User: Which surface of this Burkholderiales TetR-family transcriptional regulator does the minibinder cover?

Target: MKEALPIKATRRRPAQSRALVTAEAIQQAFVQLLVEHGYDKVSIRQVTTAAGVGIGSFYEYFASKEALAAVCVHLRIKRIAAEMSECIPATRAEALPARVDALLNAQIRAPLAEPEQWSTLFLLERRVSGIDAYRKLYAEFVQLWAGMLASASDWPADAPTEDAAFAVHAMIYGLVSQALMTRTAPHDTAALRRLLHTAVHGYLSVMAPRAYRLYRFGS

Starting binder: MTREELEERAEKALSRLSKRNDPGYTEMVAFQIRLLFETAYNGDGDKDEEIEKLIKFLERIEKQ

Predicted complex (target, then binder):
């Protein structure tokens, strides 16, 4: 029978290898334990037990606990960048304020959806990420913003696009990471979202006043 | 072993690994290799210790 009934709904996707599936299970176990216990109290043995693998298997995939942590942070941040990259062409027909809304929401969706996890990930980033990886990721986010601004027909041709993109990303990264790291749960993510939208749109309304002529702050 | 010799060793290991049609896994390994190089040669820690970690990881990848 060529098309069996979907009786094996748990079948693994063909595009993923067993190695990648195992490495992802280790990462998911690590992140869960990280949130529950904090980085210093998580051992490799706890991670392998929670992931259902042997301790020798851990070292087939990860150089160390520190390398595992760096991979977890890096890949989760890369997922945000990927979501933003998809958002940019999807809004190409919209006016600049609507495009800014969409891109900002894409960038903040994951941290605001999982604030306790991302509070921990931002703290971890500061201790385990290498400076070259950090600089490359930061530049990637700045380039996403610069590319969107430059592609918007209502963005002024003479505006300092690279500086504006840098400022916008710095505001978002700074506000999100600081709010999640310095405030106790439960997080008021609605208030944080409003703060972010005010800061970013406020700044960009100075840079592109004609595009923001009809925009209503806080209304 | 020189940095250039380790870089060649890493490139060979990654090239061989990439032929297994497992691009997600290969990318994860490549990221860790880059991090280990950065830590060993651009970091503030004990360079000999960090180079040893890099060599040990390369040996594990080469056995795969």
């Amino acid at each position: 029978m060529k098309e069996a009934l979907p009786i094996k709904a748990t079948r693994r996707r063909p595009a993923q290898s067993r190695a990648l599936v195992t490495a992802e299970a280790i990462q998911q176990a690590f992140v869960q334990l990280l949130v529950e216990h904090g980085y210093d109290k998580v051992s490799i043995r706890q991670v392998t037990t929670a992931a259902g693998v042997g301790i020798g298997s851990f070292y087939e995939y990860f150089a160390s606990k520190e390398a595992l942590a760096a991979v977890c942070v890096h890949l989760r941040i890369k997922r945000i960048a990927a979501e933003m990259s998809e958002c940019i062409p999807a809004t190409r027909a919209e006016a600049l304020p609507a495009r800014v809304d969409a891109l900002l929401n894409a960038q903040i969706r994951a941290p605001l959806a999982e604030p306790e996890q991302w509070s921990t990930l931002f703290l971890l980033e500061r201790r385990v990420s290498g400076i070259d990886a950090y600089r490359k990721l930061y530049a990637e986010f700045v380039q996403l913003w610069a590319g969107m601004l430059a592609s918007a027909s209502d963005w002024p041709a003479d505006a300092p696009t690279e500086d504006a993109a840098f400022a916008v990303h710095a505001m978002i990264y700074g506000l999100v990471s600081q709010a999640l790291m310095t405030r106790t749960a439960p997080h008021d993510t609605a208030a944080l979202r409003r703060l972010l939208h005010t800061a970013v749109h406020g700044y960009l309304s100075v840079m592109a006043p004609r595009a923001y002529r009809l925009y209503r702050f806080g209304s | 072993m020189t940095r250039e010799e380790l870089e060649e060793r890493a490139e060979k290991a990654l090239s061989r690994l990439s032929k297994r049609n497992d691009p997600g896994y290969t990318e994860m390994v490549a990221f860790q290799i880059r991090l280990l190089f950065e830590t060993a040669y651009n970091g503030d820690g004990d360079k000999d210790e960090e180079i040893e970690k890099l060599i040990k990881f390369l040996e594990r990848i080469e056995k795969q």

Expert: It covers the target's helical surface around Leu20, Tyr61 and Val71, plus loop residues such as Phe62, Ala63 and Gly130. All structures and binding effects here are computed, not measured, and may be mistaken.

User: Binder Gly24 grazes target Leu20, while binder Phe57 packs on target Phe62 and Ala63. Does G24L with F57S improve predicted binding, or is it a liability?

Expert: It's a large predicted liability, leaving no reliable pose. Losing the ring could uncover a hydrophobic patch, but the added leucine may also contribute.

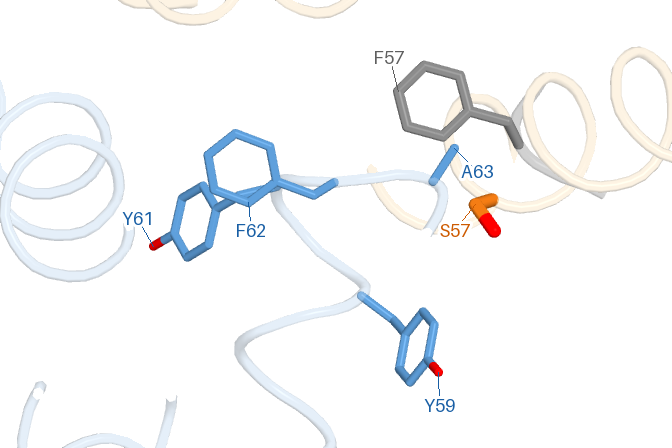
F57S overlaid on the earlier pose near target Tyr61, Phe62 and Ala63, with the old side chain gray, the new orange and target residues blue. Here and below, any dashes link polar atoms that lie close in one sampled model; the text counts only contacts that most of the models share.

User: Binder Gln32 hydrogen-bonds to the target backbone at Tyr61 and Ala63, and packs on Phe62, Ala67 and Val71. With Q32M, is the binder expected to hold on any differently?

Expert: Yes, its predicted hold is far poorer, with no dependable pose. Methionine is similar in size but lacks the amide, so those backbone bonds probably anchor the interface.

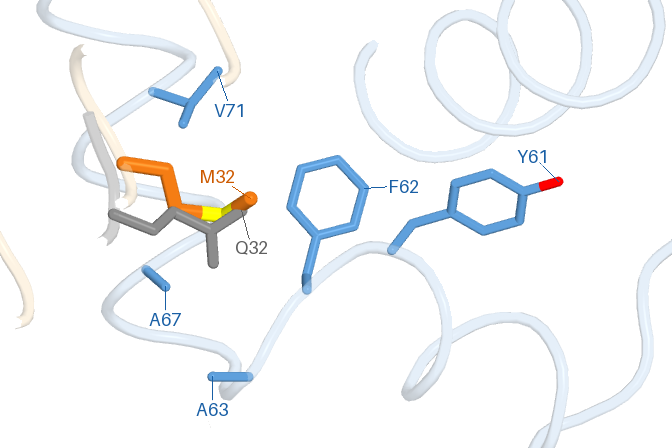
Q32M beside target Tyr61, Phe62, Ala63, Ala67 and Val71.

User: Binder Phe31 rests on target Ala70, Val71 and His74. Is F31H predicted to bind weaker or stronger than the incumbent, the best design so far?

Expert: Weaker, by prediction. Histidine keeps those neighbors, and binder Glu27 gains a hydrogen bond to target His74. A smaller, more polar ring probably suits this largely nonpolar patch less well.

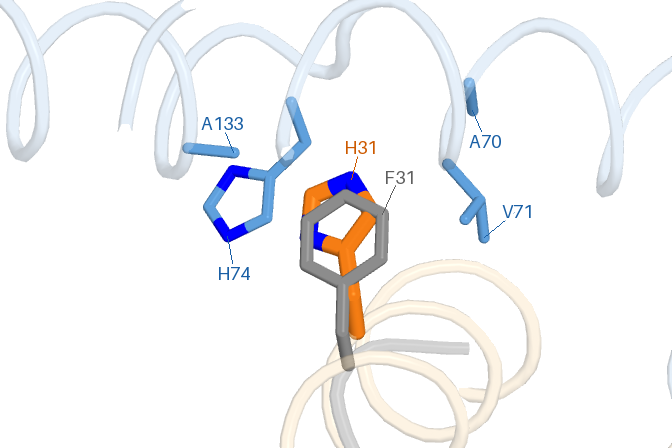
F31H beside target Ala70, Val71 and His74.

User: Binder Glu38 packs on target Gly130 and Asp132, bonding to the backbone of Ile131 and Asp132 despite the nearby negative charge. Does E38D help or hurt, alongside G24A and F57E at the positions by target Leu20 and Phe62?

Expert: It's predicted to hurt greatly. Binder Ala24 still only grazes Leu20. The shorter Asp38 loses its bond to target Asp132 but stays near that charge, and binder Glu57 merely brushes target Ala63. Either loss could be responsible.

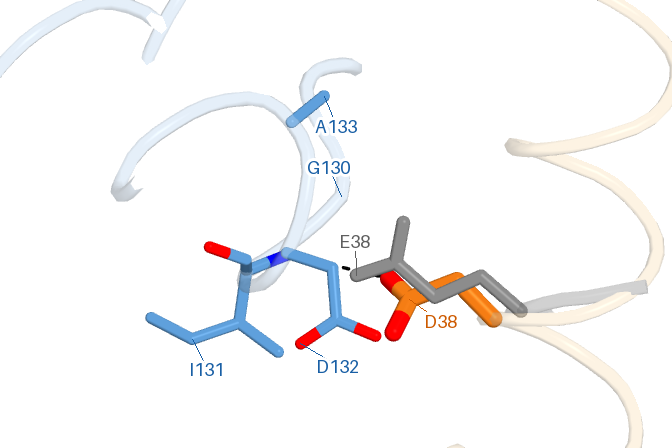
E38D beside target Gly130, Ile131 and Asp132.

User: Binder Gln64 bonds to the backbone of target Glu60. Does Q64R, with F31S at the ring against target Val71, change the predicted hold?

Expert: Yes, the modelled hold drops sharply, and no convincing pose emerges. Serine probably leaves the ring's patch bare, though arginine's share is unknown.

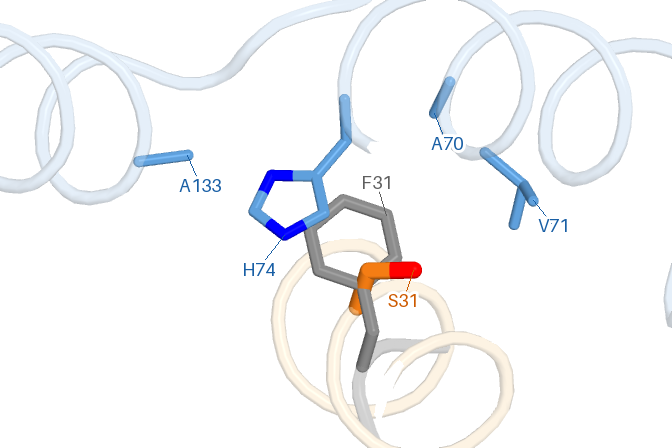
F31S beside target Ala70, Val71 and His74.

User: Binder Leu36 only brushes target Ala63. Would L36I be expected to bind weaker or stronger?

Expert: Stronger, as modelled, and it becomes the incumbent. Isoleucine's own contact is equally faint, so it doesn't explain the gain. Elsewhere, binder Phe31 reaches target Ala133, binder Lys53 reaches target Ala63, and binder Asp22 trades its bond to target Ser17 for packing on Leu20. The binder may settle a little differently.

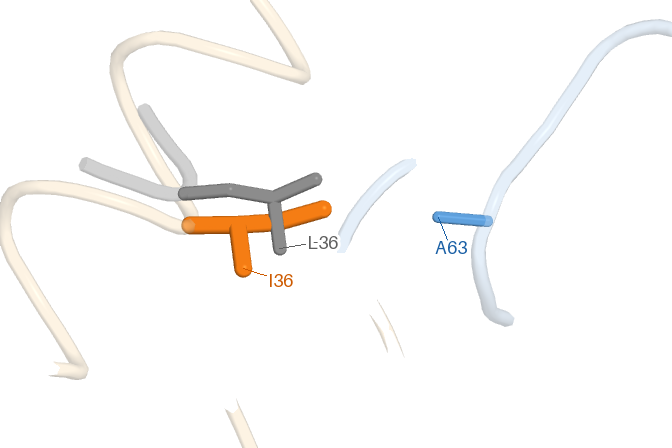
L36I beside target Ala63.

User: Binder Phe57 now packs on target Tyr61, Phe62 and Ala63, and binder Gln64 still bonds to target Glu60. Is F57Y with Q64E an improvement or a liability?

Expert: A large liability in the predictions. Tyrosine keeps much of the packing and bonds to target Tyr61's backbone, but binder Glu64 loses its bond and puts negative charge beside target Glu60. Repulsion is plausible, although tyrosine isn't cleared.

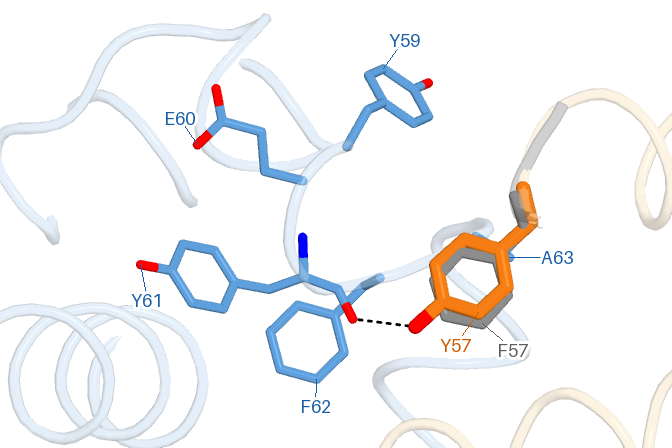
F57Y beside target Tyr61, Phe62 and Ala63.

User: Binder Gly24 has no steady contact now, and binder Tyr25 packs on target Ala19, Leu20, Ala23 and Tyr61. Does G24E with Y25I alter the modelled hold?

Expert: Yes, it's expected to hold better, and both swaps carry forward. Binder Glu24 packs on Leu20, while Ile25 keeps the tyrosine's partners except Ala23. Replacing glycine may also steady the helix, but neither swap can be credited alone.

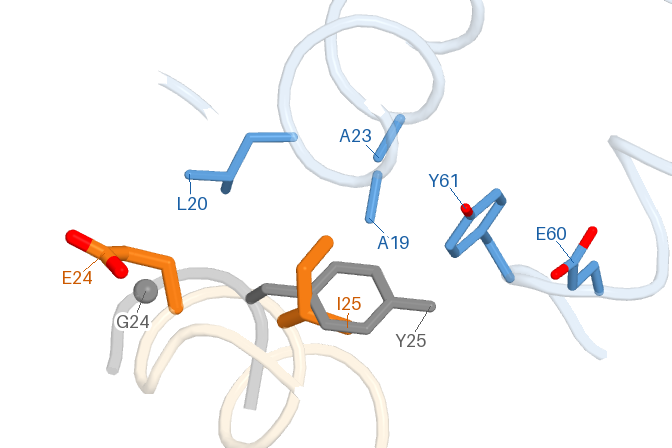
Y25I and G24E beside target Ala19, Leu20, Ala23 and Tyr61.

User: Is F57I alone, replacing the ring on target Tyr61, Phe62 and Ala63, predicted to bind weaker or stronger?

Expert: Much weaker, as computed. Isoleucine just skims Ala63. Binder Arg60 also loses its packing on target Tyr59, and binder Gln64 its bond to target Glu60. Hydrophobicity alone seems insufficient here without the ring's reach and flat face.

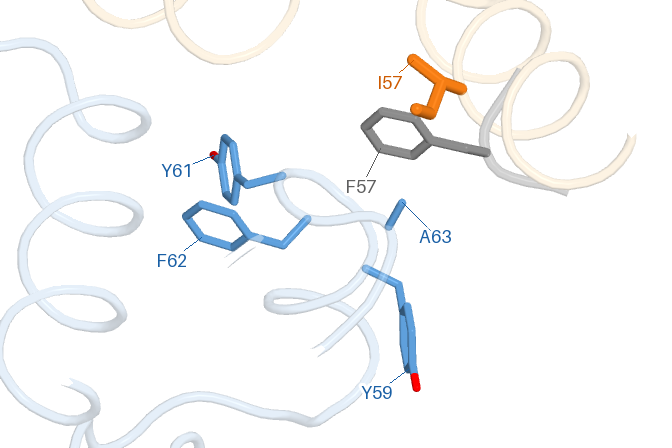
F57I beside target Tyr61, Phe62 and Ala63.

User: In the incumbent, binder Asp22 bonds to target Ser17 and packs on Leu20. Binder Arg60 packs on target Tyr59 and bonds to its backbone. Does D22P with R60N help or hurt?

Expert: It's predicted to help, making this variant the incumbent. Binder Pro22 packs on target Gln16 and Leu20, Asn60 hardly touches Tyr59, and binder Gln64 gains packing on target Glu60. Proline may stiffen its loop enough to offset the lost bonds, though its effect isn't isolated.

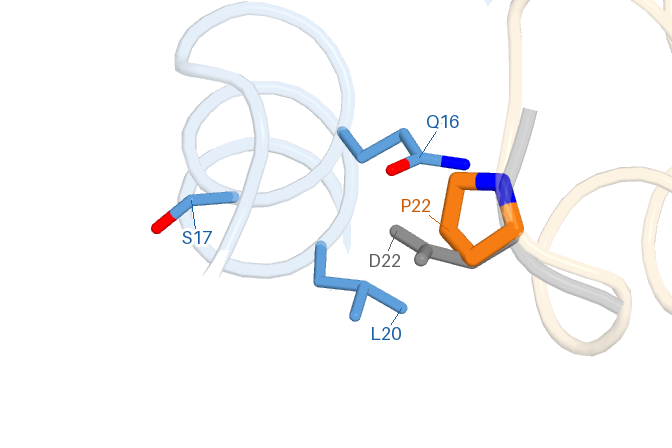
D22P beside target Gln16, Ser17 and Leu20.

User: Binder Asn21 grazes target Gln16 and Ala19, while binder Thr39 and Glu50 have no steady contacts. Do N21Q, T39K and E50Y together change the predicted hold?

Expert: Yes, the computed hold improves, and all three are kept. Binder Tyr50 packs on and hydrogen-bonds to target Glu66. Binder Lys39 lightly touches target Glu66 and Arg127 through Ser129, and binder Gln21 brushes Ala19. Tyrosine's new contact and a less negative binder surface near Glu66 could both help.

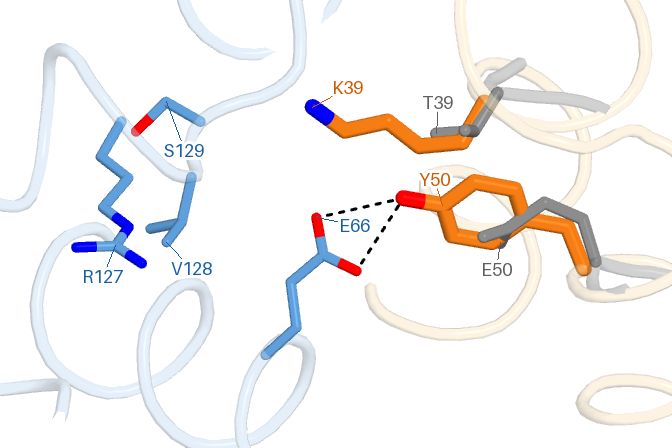
T39K and E50Y beside target Glu66, Arg127, Val128 and Ser129.

User: Binder Phe31 covers target Ala70, Val71, His74 and Ala133, and binder Phe57 covers target Tyr61 through Ala63. Would F31S with F57L be expected to bind weaker or stronger?

Expert: Far weaker, by prediction. Serine only grazes Val71, and leucine keeps just Ala63. Both patches lose cover, which probably explains the drop.

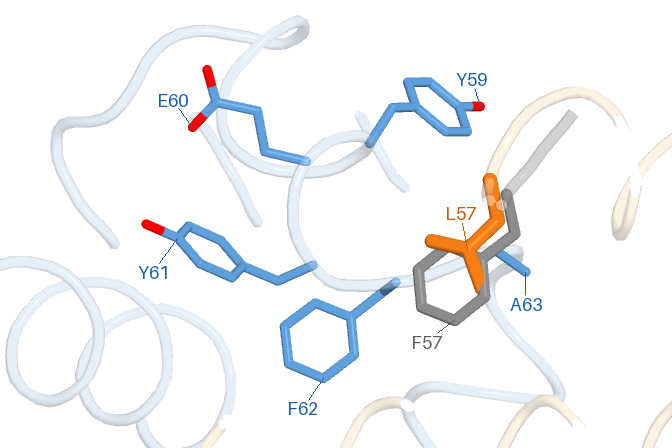
F57L beside target Tyr61, Phe62 and Ala63.

User: Binder Lys53 packs on target Ser64 and forms a salt bridge with Glu66. Is K53Y a gain or a liability, combined with E38Y at the target's Ile131 backbone and F57V by its Phe62?

Expert: A severe predicted liability, with no trustworthy pose. The variant gives up a salt bridge, a backbone-binding carboxylate and a ring at once, so the cause can't be singled out.

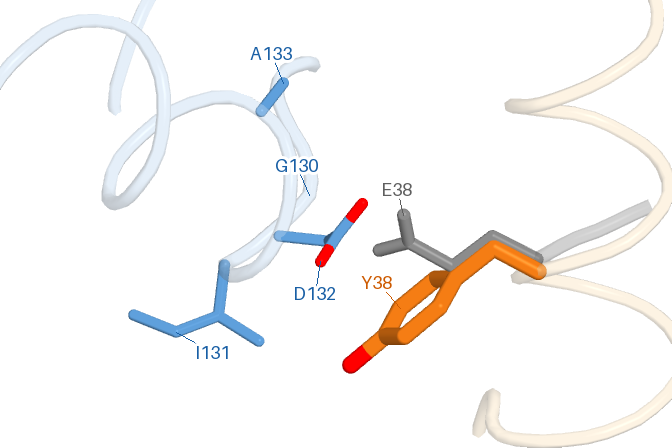
E38Y beside target Gly130, Ile131 and Asp132.

User: Binder Leu35 lightly touches target Ala67, Ala70 and Val128 through Gly130. Does L35V, with F31A at the ring on target Val71, affect the computed hold?

Expert: Yes, it's expected to lose hold. Valine packs on Gly130, but binder Ala31 makes no steady contact. The missing ring is the likelier cause, given the histidine result, though valine's part is unresolved.

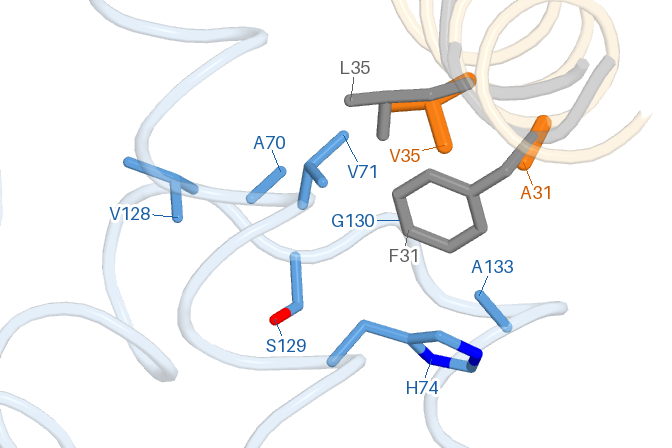
F31A and L35V beside target Ala70, Val71, His74 and Gly130.

User: Binder Ile36 skims target Ala63, which binder Phe57 covers along with Tyr61 and Phe62. Is I36R with F57A predicted to bind weaker or stronger?

Expert: Much weaker, as modelled, with no reliable pose. Alanine probably can't fill the ring's space, and a bulky, charged arginine may add to the trouble.

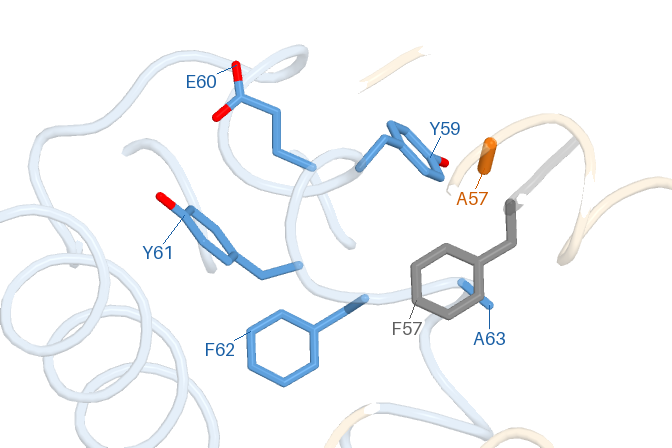
F57A overlaid on the earlier pose near target Tyr61, Phe62 and Ala63.

User: Which design comes out best, and what does this target want?

Expert: The best carries N21Q, D22P, G24E, Y25I, L36I, T39K, E50Y and R60N. It's predicted to bind far better than the start, with a confidently modelled interface.

Final binder: MTREELEERAEKALSRLSKRQPPEITEMVAFQIRLIFEKAYNGDGDKDEYIEKLIKFLENIEKQ

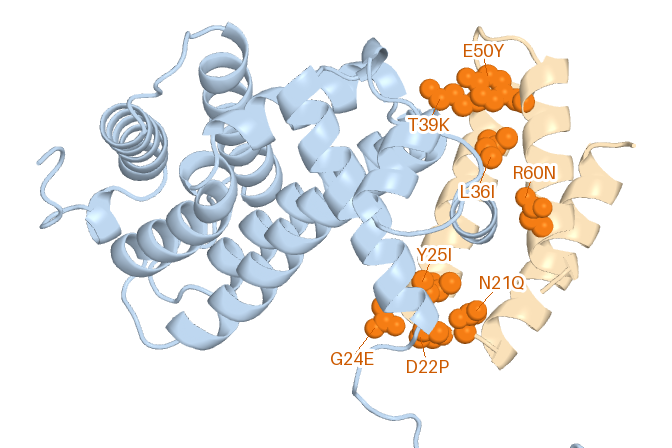
The final complex, with the target pale blue, the binder pale orange and side chains that differ from the start as orange spheres.

The predictions favor a core of binder Phe57 on target Tyr61 through Ala63, binder Phe31 on target Ala70, Val71 and His74, and binder Gln32's amide on the target's Tyr61 and Ala63 backbone. Single swaps support all three. Binder Met28, never varied, adds hydrophobic packing on target Tyr61, Phe62 and Val71, and isoleucine is favored over leucine at binder position 36.

The evidence around the edges is less direct. It favors binder Pro22, Glu24 and Ile25 packing on target Leu20, and binder Tyr50 and Lys53 pairing with target Glu66. Binder Glu38 reaches the target backbone at Ile131 and Asp132, while binder Asn60 and Gln64 bond to it at Tyr59 and Glu60.

The predictions argue against shrinking either phenylalanine, removing Gln32's amide and, more tentatively, shortening Glu38 or placing negative charge beside target Glu60.